Antibody replacements at an acidic site on a DUF1902 protein

This site on a bacterial DUF1902 domain-containing protein mixes acidic side chains with nonpolar and aromatic ones, across a helical face and a neighbouring strand. An antibody has to cover the nonpolar surface while giving new partners to the polar groups it takes out of water. All structures and changes in binding described here are computed, not measured.

Target sequence: MGKKAEIRLDILIKKEEDYFLAHCLQFDIVTTADTLEEVRKDIINLCRAHIEFSHEHDNLDYLFSPAPKEVWAEYLAMSKKEDCDVENTSFNDSPRMNPFTAQEVYCYA

Starting antibody Fv: VH: QVQLVESGGGVVQPGRSLRLSCASSGFTLKNFGIHWVRQPPGKGLEWVAFIQFNGRKKYYSDSVKGRFTISRDNSKNTVYLQMNSLRAEDTALYYCARAVELSPRRLIVDYWGQGTLVTVSS VL: EIVLTQSPSSLSASVQDRVTITCRASQVINKQLAWFQQKPGKAPKLLIYAASNLHSGVPSRFRGSGSGTDFTLTISSLQPEDFATYYCQQGYNYPLTFGGGTKVDIK

In silico complex, binder last:
Amino acid sequence: MGKKAEIRLDILIKKEEDYFLAHCLQFDIVTTADTLEEVRKDIINLCRAHIEFSHEHDNLDYLFSPAPKEVWAEYLAMSKKEDCDVENTSFNDSPRMNPFTAQEVYCYA
Amino acid sequence: QVQLVESGGGVVQPGRSLRLSCASSGFTLKNFGIHWVRQPPGKGLEWVAFIQFNGRKKYYSDSVKGRFTISRDNSKNTVYLQMNSLRAEDTALYYCARAVELSPRRLIVDYWGQGTLVTVSS
Amino acid sequence: EIVLTQSPSSLSASVQDRVTITCRASQVINKQLAWFQQKPGKAPKLLIYAASNLHSGVPSRFRGSGSGTDFTLTISSLQPEDFATYYCQQGYNYPLTFGGGTKVDIK
Repeated sequence: MGKKAEIRLDILIKKEEDYFLAHCLQFDIVTTADTLEEVRKDIINLCRAHIEFSHEHDNLDYLFSPAPKEVWAEYLAMSKKEDCDVENTSFNDSPRMNPFTAQEVYCYA
Repeated sequence: QVQLVESGGGVVQPGRSLRLSCASSGFTLKNFGIHWVRQPPGKGLEWVAFIQFNGRKKYYSDSVKGRFTISRDNSKNTVYLQMNSLRAEDTALYYCARAVELSPRRLIVDYWGQGTLVTVSS
Repeated sequence: EIVLTQSPSSLSASVQDRVTITCRASQVINKQLAWFQQKPGKAPKLLIYAASNLHSGVPSRFRGSGSGTDFTLTISSLQPEDFATYYCQQGYNYPLTFGGGTKVDIK
């Protein structure tokens, strides 16, 4: 039986005044949390939910609703900075879901 | 198959308490928010409460704030609504409904349970 | 609080008629409006999310449109199973709110 395709996700993380914001670019999913650790966990769980939601309909065409071009441009610019943290993680939760990788970009200042 | 099943409704006198349960199956509850929505007999839909997928934020309508508490136990695939100080106007069919949280300003409510009836009368 | 005003509150139509229901939001909600169908004694069922996206299993005769404050649900050819009450709902800000409903009856 064929395996589900691996999904590659790009996640921009920013420190706002009193919270962290994470934005998944392929899905246009946004969340916030008080700590970096929380927002990283939260955005991944929301991406899982989105993949699960799309599979319930047997139509992956609704899965990808990319973030605006401005967010992609910001992500690309930050990913090239040497003082930004770039972290890659792989997820293979179950055979009924797509495995995915997430590249997270966060600049401390 | 996504399924939500409400329970705990019944007939109670004003001032009493009830606890509703929303049991979920066929999806990963910890990744989704849950709403409670009520419908008085013969009337429209009224949003009651919401709990975020991670349980960190909870929201209540003004009509129930201070009396109702929403909570979740992801290990039991269940969300609860504790209803205290019940009033006659709380009489309604109570639904739980799943939310897909795309962003704080973009919520999708997709699947509903069958509802559990709460009747508050003397 | 975002008030959703549905019109009409009720209508009668014949099978195969084109039916149009409108929902106006009291402030801009971008595309964060959903349409639900509810039959007597049943739970609401999602038809349209994010103004125009057809939910899985919903017949293509249902179409949603609009953005900002003005939204429309259209049933292009009414079928006997479409007798129901239809609600719009905004997913933009708390408290979440519903329109007052539109009851669709057979003529």

Numbering is sequential along each chain. In the starting model, heavy CDR-H2 sits near target E38, D42 and L46, while CDR-H1 follows the helix past target N45, A49 and E52. CDR-H3 reaches from target F53 and E56 across to the strand at D28 to V30. The light chain meets target F53 and H57. Each mutant is made from, and compared with, the best design so far, initially this one. Its replacements are carried forward only if it ranks better.

1. Heavy G26K with heavy R56K ranks far worse. The glycine only grazes target E52 and E56, whereas the arginine forms salt bridges with target E38 and D42. Lysine keeps the charge but lacks the broad guanidinium group suited to spanning both carboxylates. The mutant cannot be placed reliably on the target, and neither replacement can be blamed alone.

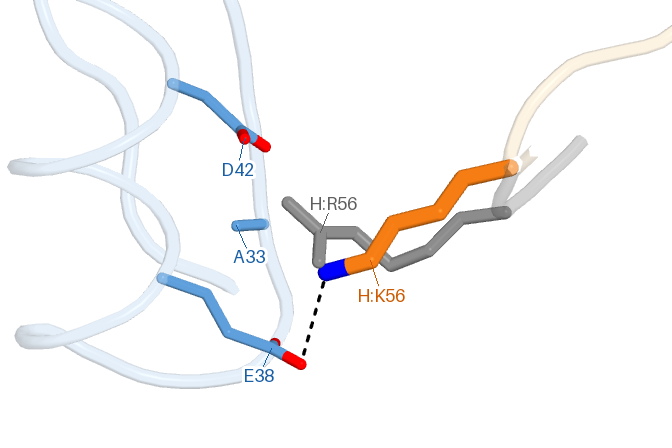
Heavy R56K near target A33, E38 and D42, with the old side chain gray, the new one orange and target residues blue. Dashes in these pictures mark polar contacts in a single prediction; the description keeps to bonds found in a majority of the models.

2. Heavy N54S with heavy I108P is predicted to be severely damaging. The asparagine hydrogen-bonds to target D42, while the isoleucine has no steady target contact. A shorter serine might not reach the carboxylate, and proline might distort CDR-H3, but there is no dependable model of the mutant complex to check either idea.

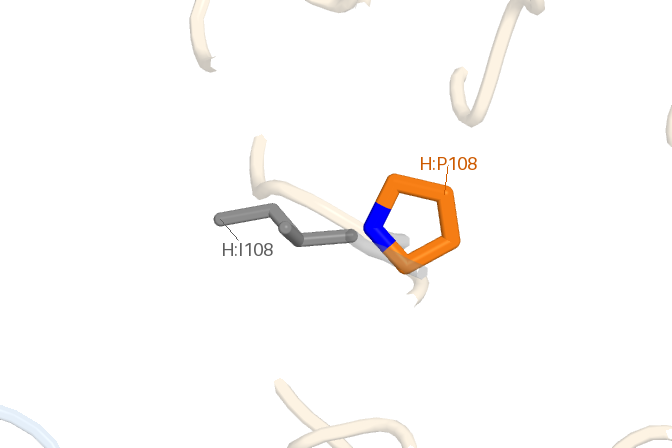
Heavy I108P, with no target residue close enough to draw.

3. Combining heavy F27N and heavy N31T gives a mutant far inferior by the score. Heavy F27 makes only glancing contact with target E52 and E56, while heavy N31 rests against target N45 and A49. The new binding geometry is uncertain. Either the loss of a ring that may support CDR-H1 or the altered fit against the helix could be responsible.

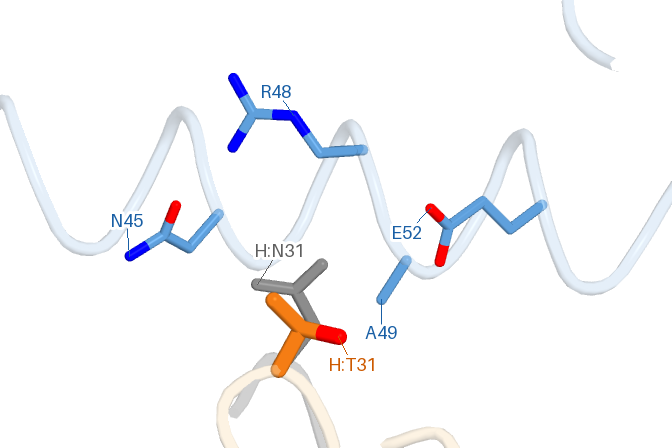
Heavy N31T beside target N45, R48, A49 and E52.

4. Heavy F53P alone ranks much worse. The original ring lies against target D42 and L46, and no convincing complex emerges with proline. Proline offers less surface and restricts the backbone, so it may cost CDR-H2 both packing and shape.

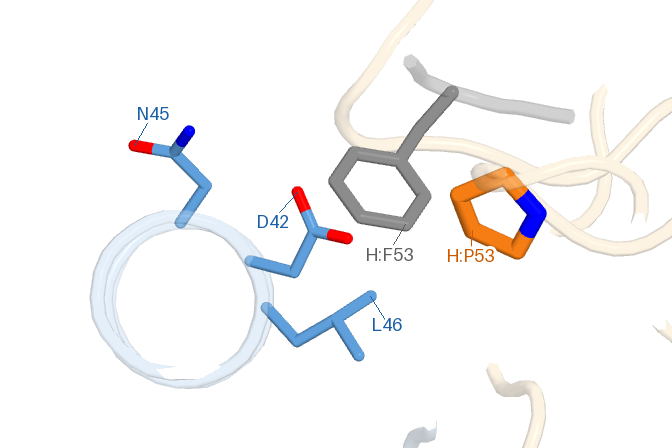
Heavy F53P with target D42, N45 and L46.

5. Heavy R98S is predicted to be highly damaging. This arginine, at the base of CDR-H3, forms a salt bridge with target E56, which also lies close to the negatively charged heavy D110. The mutant's placement is unresolved, but a short, neutral serine would plausibly remove an attraction and leave that repulsion uncompensated.

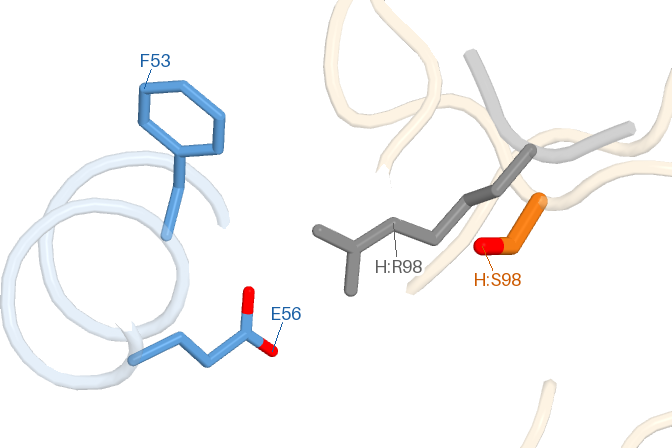
Heavy R98S laid onto the earlier design's pose, near target F53 and E56.

6. With heavy F53L and light L54F, the design ranks worse. The new heavy-chain leucine contacts target N45 and L46 instead of D42 and L46, and light position 54, previously without a steady partner, just brushes target N59. Elsewhere, heavy V2 leaves target E56, and the backbone hydrogen bonds from heavy T28 to target E52 and from heavy L102 to target V30 disappear. Such scattered losses suggest a shift in how the antibody sits.

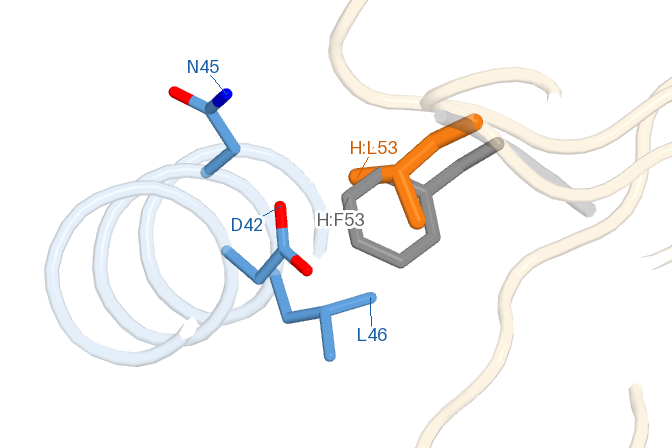
Heavy F53L beside target D42, N45 and L46.

7. By the score, heavy G26R is far inferior. Glycine here hardly reaches target E52 and E56, and although arginine would complement their charge, the mutant has no well-defined binding mode. Both mutants with a long basic residue here fare badly, perhaps because the start of CDR-H1 needs a backbone conformation that favors glycine.

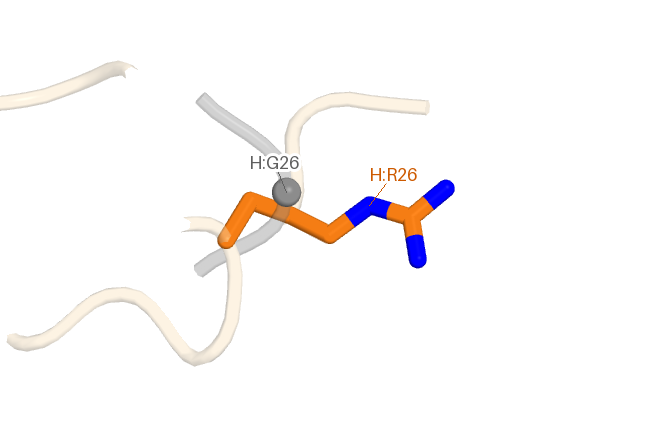
Heavy G26R laid onto the earlier design's pose, with no target residue close enough to draw.

8. Heavy R56H with light L96P is predicted to be tolerated, ranking about the same. Histidine gives up the salt bridges to target E38 and D42 for marginal contact, and light position 96 has no steady target contact either way. Those bridges may be worth little, as is common for ion pairs exposed to water, unless the proline compensates indirectly. Neither replacement is kept.

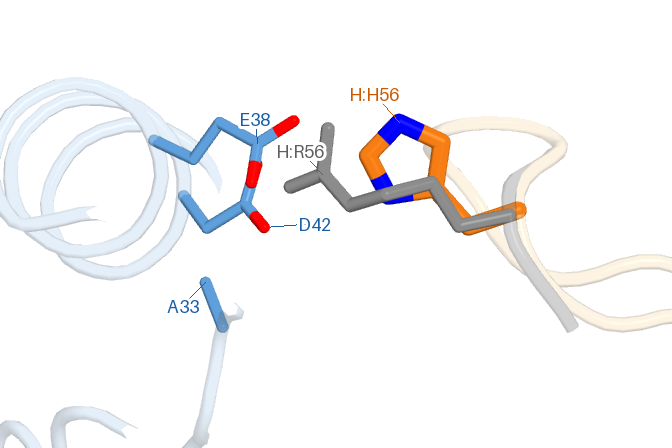
Heavy R56H near target A33, E38 and D42.

9. Heavy F53L together with heavy N54M ranks far worse. The pair removes the ring that covers target D42 and L46 and the amide that hydrogen-bonds to target D42, a bond methionine cannot donate. This probably undermines the fit of CDR-H2, although the modelled complex is too uncertain to show new contacts.

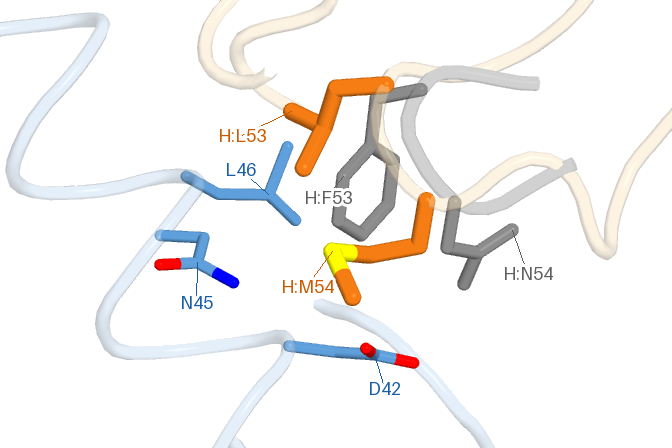
Heavy F53L and N54M with target D42, N45 and L46.

10. Heavy V100L is predicted to be strongly advantageous. Valine contacts target F53, and leucine keeps that contact while extending to target A49. The extra carbon probably fills space beside the small alanine, burying more nonpolar surface without adding a polar group that needs a partner. This mutant becomes the best design so far.

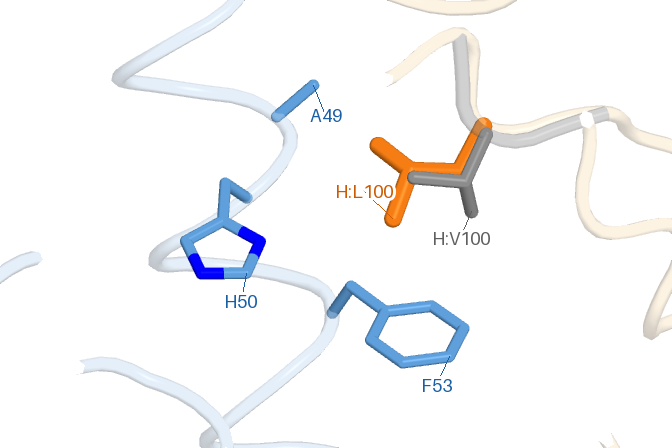
Heavy V100L beside target A49, H50 and F53.

11. Adding heavy N31L and light H55Q yields a design superior by the score. Leucine retains the contacts with target N45 and A49 and adds R48, whose methylene chain can suit a nonpolar neighbour. Glutamine preserves both the hydrogen bond and the packing with target H57, while light N53 loses contact with target Y62. The leucine makes the more visible gain, but its contribution is not isolated. Both replacements go forward.

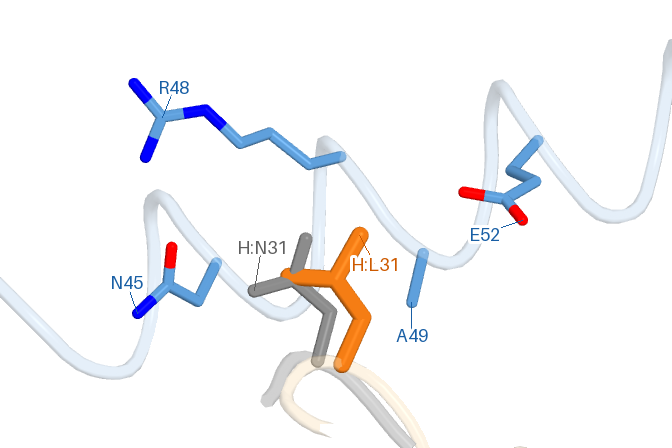
Heavy N31L with target N45, R48, A49 and E52.

12. Heavy F53L, now by itself, ranks far worse. In this background the ring spans target D42, N45 and L46, and leucine loses D42. New contacts from heavy K57 to target T32 and from heavy L102 to target I29 and H50 do not make up the difference. The position seems to need the reach or flat face of the ring as well as its hydrophobicity.

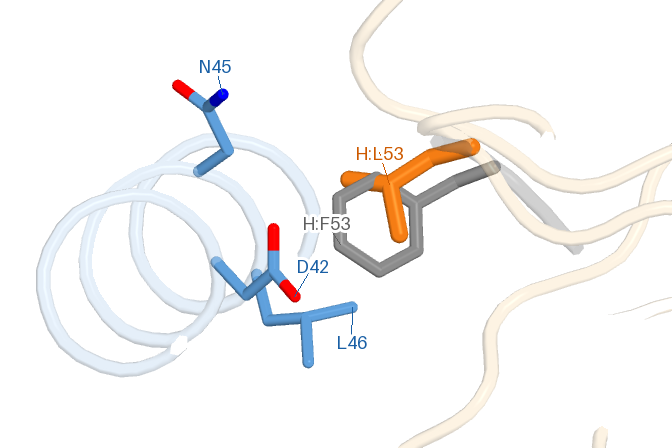
Heavy F53L near target D42, N45 and L46.

13. Heavy F27Q with heavy T28Y is inferior by the score. Glutamine trades faint contact with target E52 and E56 for a hydrogen bond to target R96. Tyrosine lies against target E52 and M97, but threonine's backbone and side-chain hydrogen bonds to E52 are gone. Their loss may outweigh the gains, which again include heavy K57 reaching target T32 and heavy L102 reaching target I29 and H50.

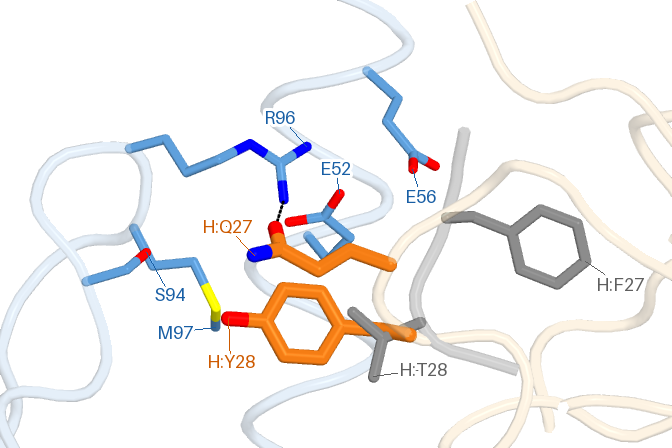
Heavy T28Y and F27Q with target E52, E56, S94, R96 and M97.

14. The pair heavy F32M and heavy S103D is predicted to be very damaging. The phenylalanine covers target A49 and E52, while the serine only skims target V30. No reliable arrangement is found for the mutant. Flexible methionine may replace the ring poorly, or aspartate may be unwelcome beside a strand that already carries target D28.

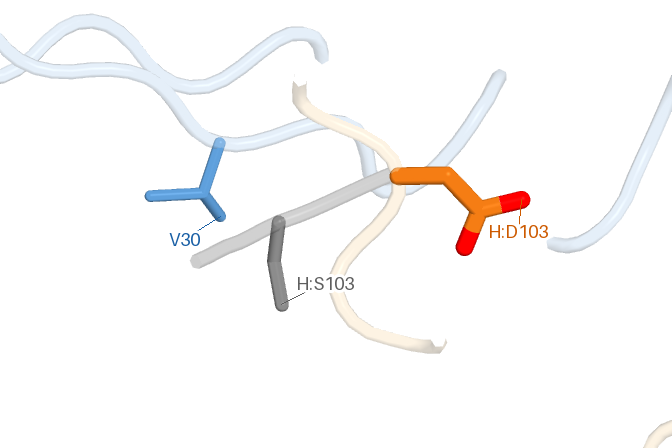
Heavy S103D laid onto the earlier design's pose, beside target V30.

15. Heavy L100F with heavy P104L ranks much worse. Phenylalanine adds target H50 to the contacts with A49 and F53, while heavy position 104 loses target V30. Other CDR-H3 residues gain packing against target H50 and Y62, but heavy T28 loses its hydrogen bonds to target E52 and heavy F53 leaves target N45. The larger ring may wedge the surfaces apart, or removing proline may reshape the loop.

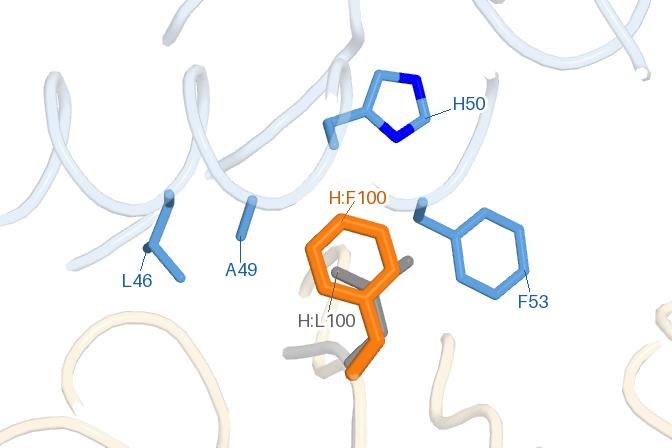
Heavy L100F among target L46, A49, H50 and F53.

16. Heavy Q52R with light P95R ranks better. The glutamine has no steady target partner, whereas the longer arginine hydrogen-bonds to target T31 on the strand. Heavy L102 also packs against target I29, and hydrogen bonds appear from heavy D110 to target H57 and from light Y49 to target N59. Light position 95 makes no consistent target contact before or after, but could act through loop shape or charge, so the credit cannot be divided. Both replacements are kept.

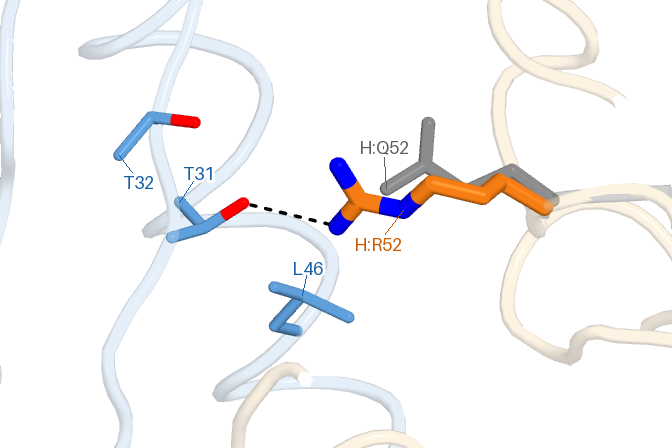
Heavy Q52R near target T31, T32 and L46.

17. The mutant carrying heavy F32L and heavy L102P is far inferior by the score. Where the ring covers target A49 and E52, leucine scarcely reaches A49. Proline keeps the backbone hydrogen bond with target V30 but loses I29. Heavy T28 also loses its bonds to target E52, and heavy V2 its contact with target E56, suggesting that the CDR-H1 side lifts from the helix.

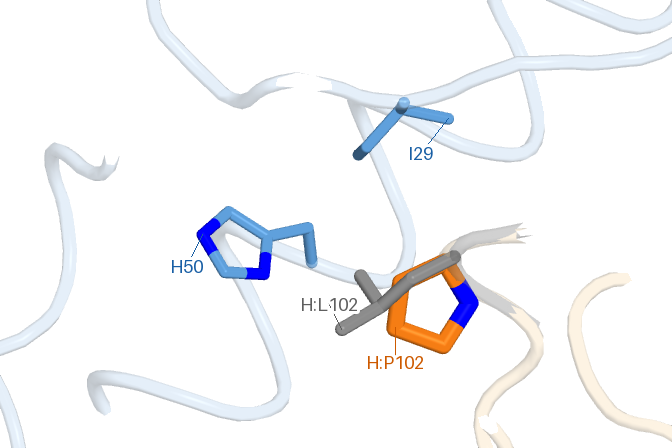
Heavy L102P with target I29 and H50.

18. Heavy L102M leaves the ranking essentially unchanged. Methionine preserves the backbone hydrogen bond with target V30 and exchanges packing against target I29 for H50 and Y62. One nonpolar contact apparently serves about as well as another here, and the leucine stays.

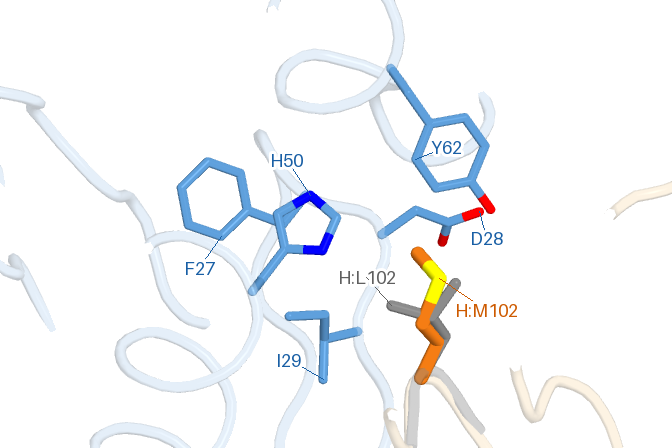
Heavy L102M among target F27, D28, I29, H50 and Y62.

The best design overall is mutant 16, which ranks far better than the start and has a confidently predicted interface. It carries heavy N31L, Q52R and V100L with light H55Q and P95R.

Final sequence: VH: QVQLVESGGGVVQPGRSLRLSCASSGFTLKLFGIHWVRQPPGKGLEWVAFIRFNGRKKYYSDSVKGRFTISRDNSKNTVYLQMNSLRAEDTALYYCARALELSPRRLIVDYWGQGTLVTVSS VL: EIVLTQSPSSLSASVQDRVTITCRASQVINKQLAWFQQKPGKAPKLLIYAASNLQSGVPSRFRGSGSGTDFTLTISSLQPEDFATYYCQQGYNYRLTFGGGTKVDIK

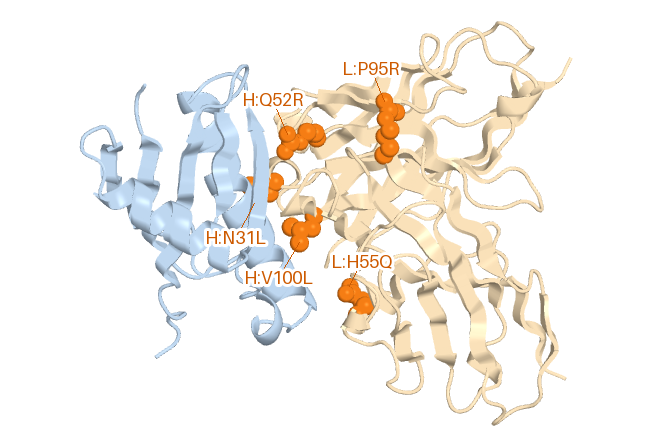
The final complex, with the target pale blue, the antibody pale orange and side chains that differ from the start as orange spheres.

The predictions favor closely fitted nonpolar side chains along the target helix. The clearest cases are leucine at heavy 100, against target A49 and F53, and phenylalanine at heavy 53, across target D42, N45 and L46. Heavy L31 and F32 extend this surface, although their support comes from paired replacements.

Around that packing, the predictions favor arginine at heavy 98 opposite target E56 and, less certainly, hydrogen-bond donors at heavy 28 and 54 for target E52 and D42. Along the strand, the preferred design joins heavy R52 to target T31, the backbone of heavy 102 to target V30, and the untested heavy R106 to target D28. Leucine or methionine suits heavy 102, light Q55 supplies a polar partner for target H57, and the salt bridges of heavy R56 appear more negotiable.

The predictions argue against long basic residues at heavy 26, leucine or proline at heavy 53, and serine at heavy 98. They also disfavor extra contacts gained at the expense of the hydrogen bonds between heavy T28 and target E52.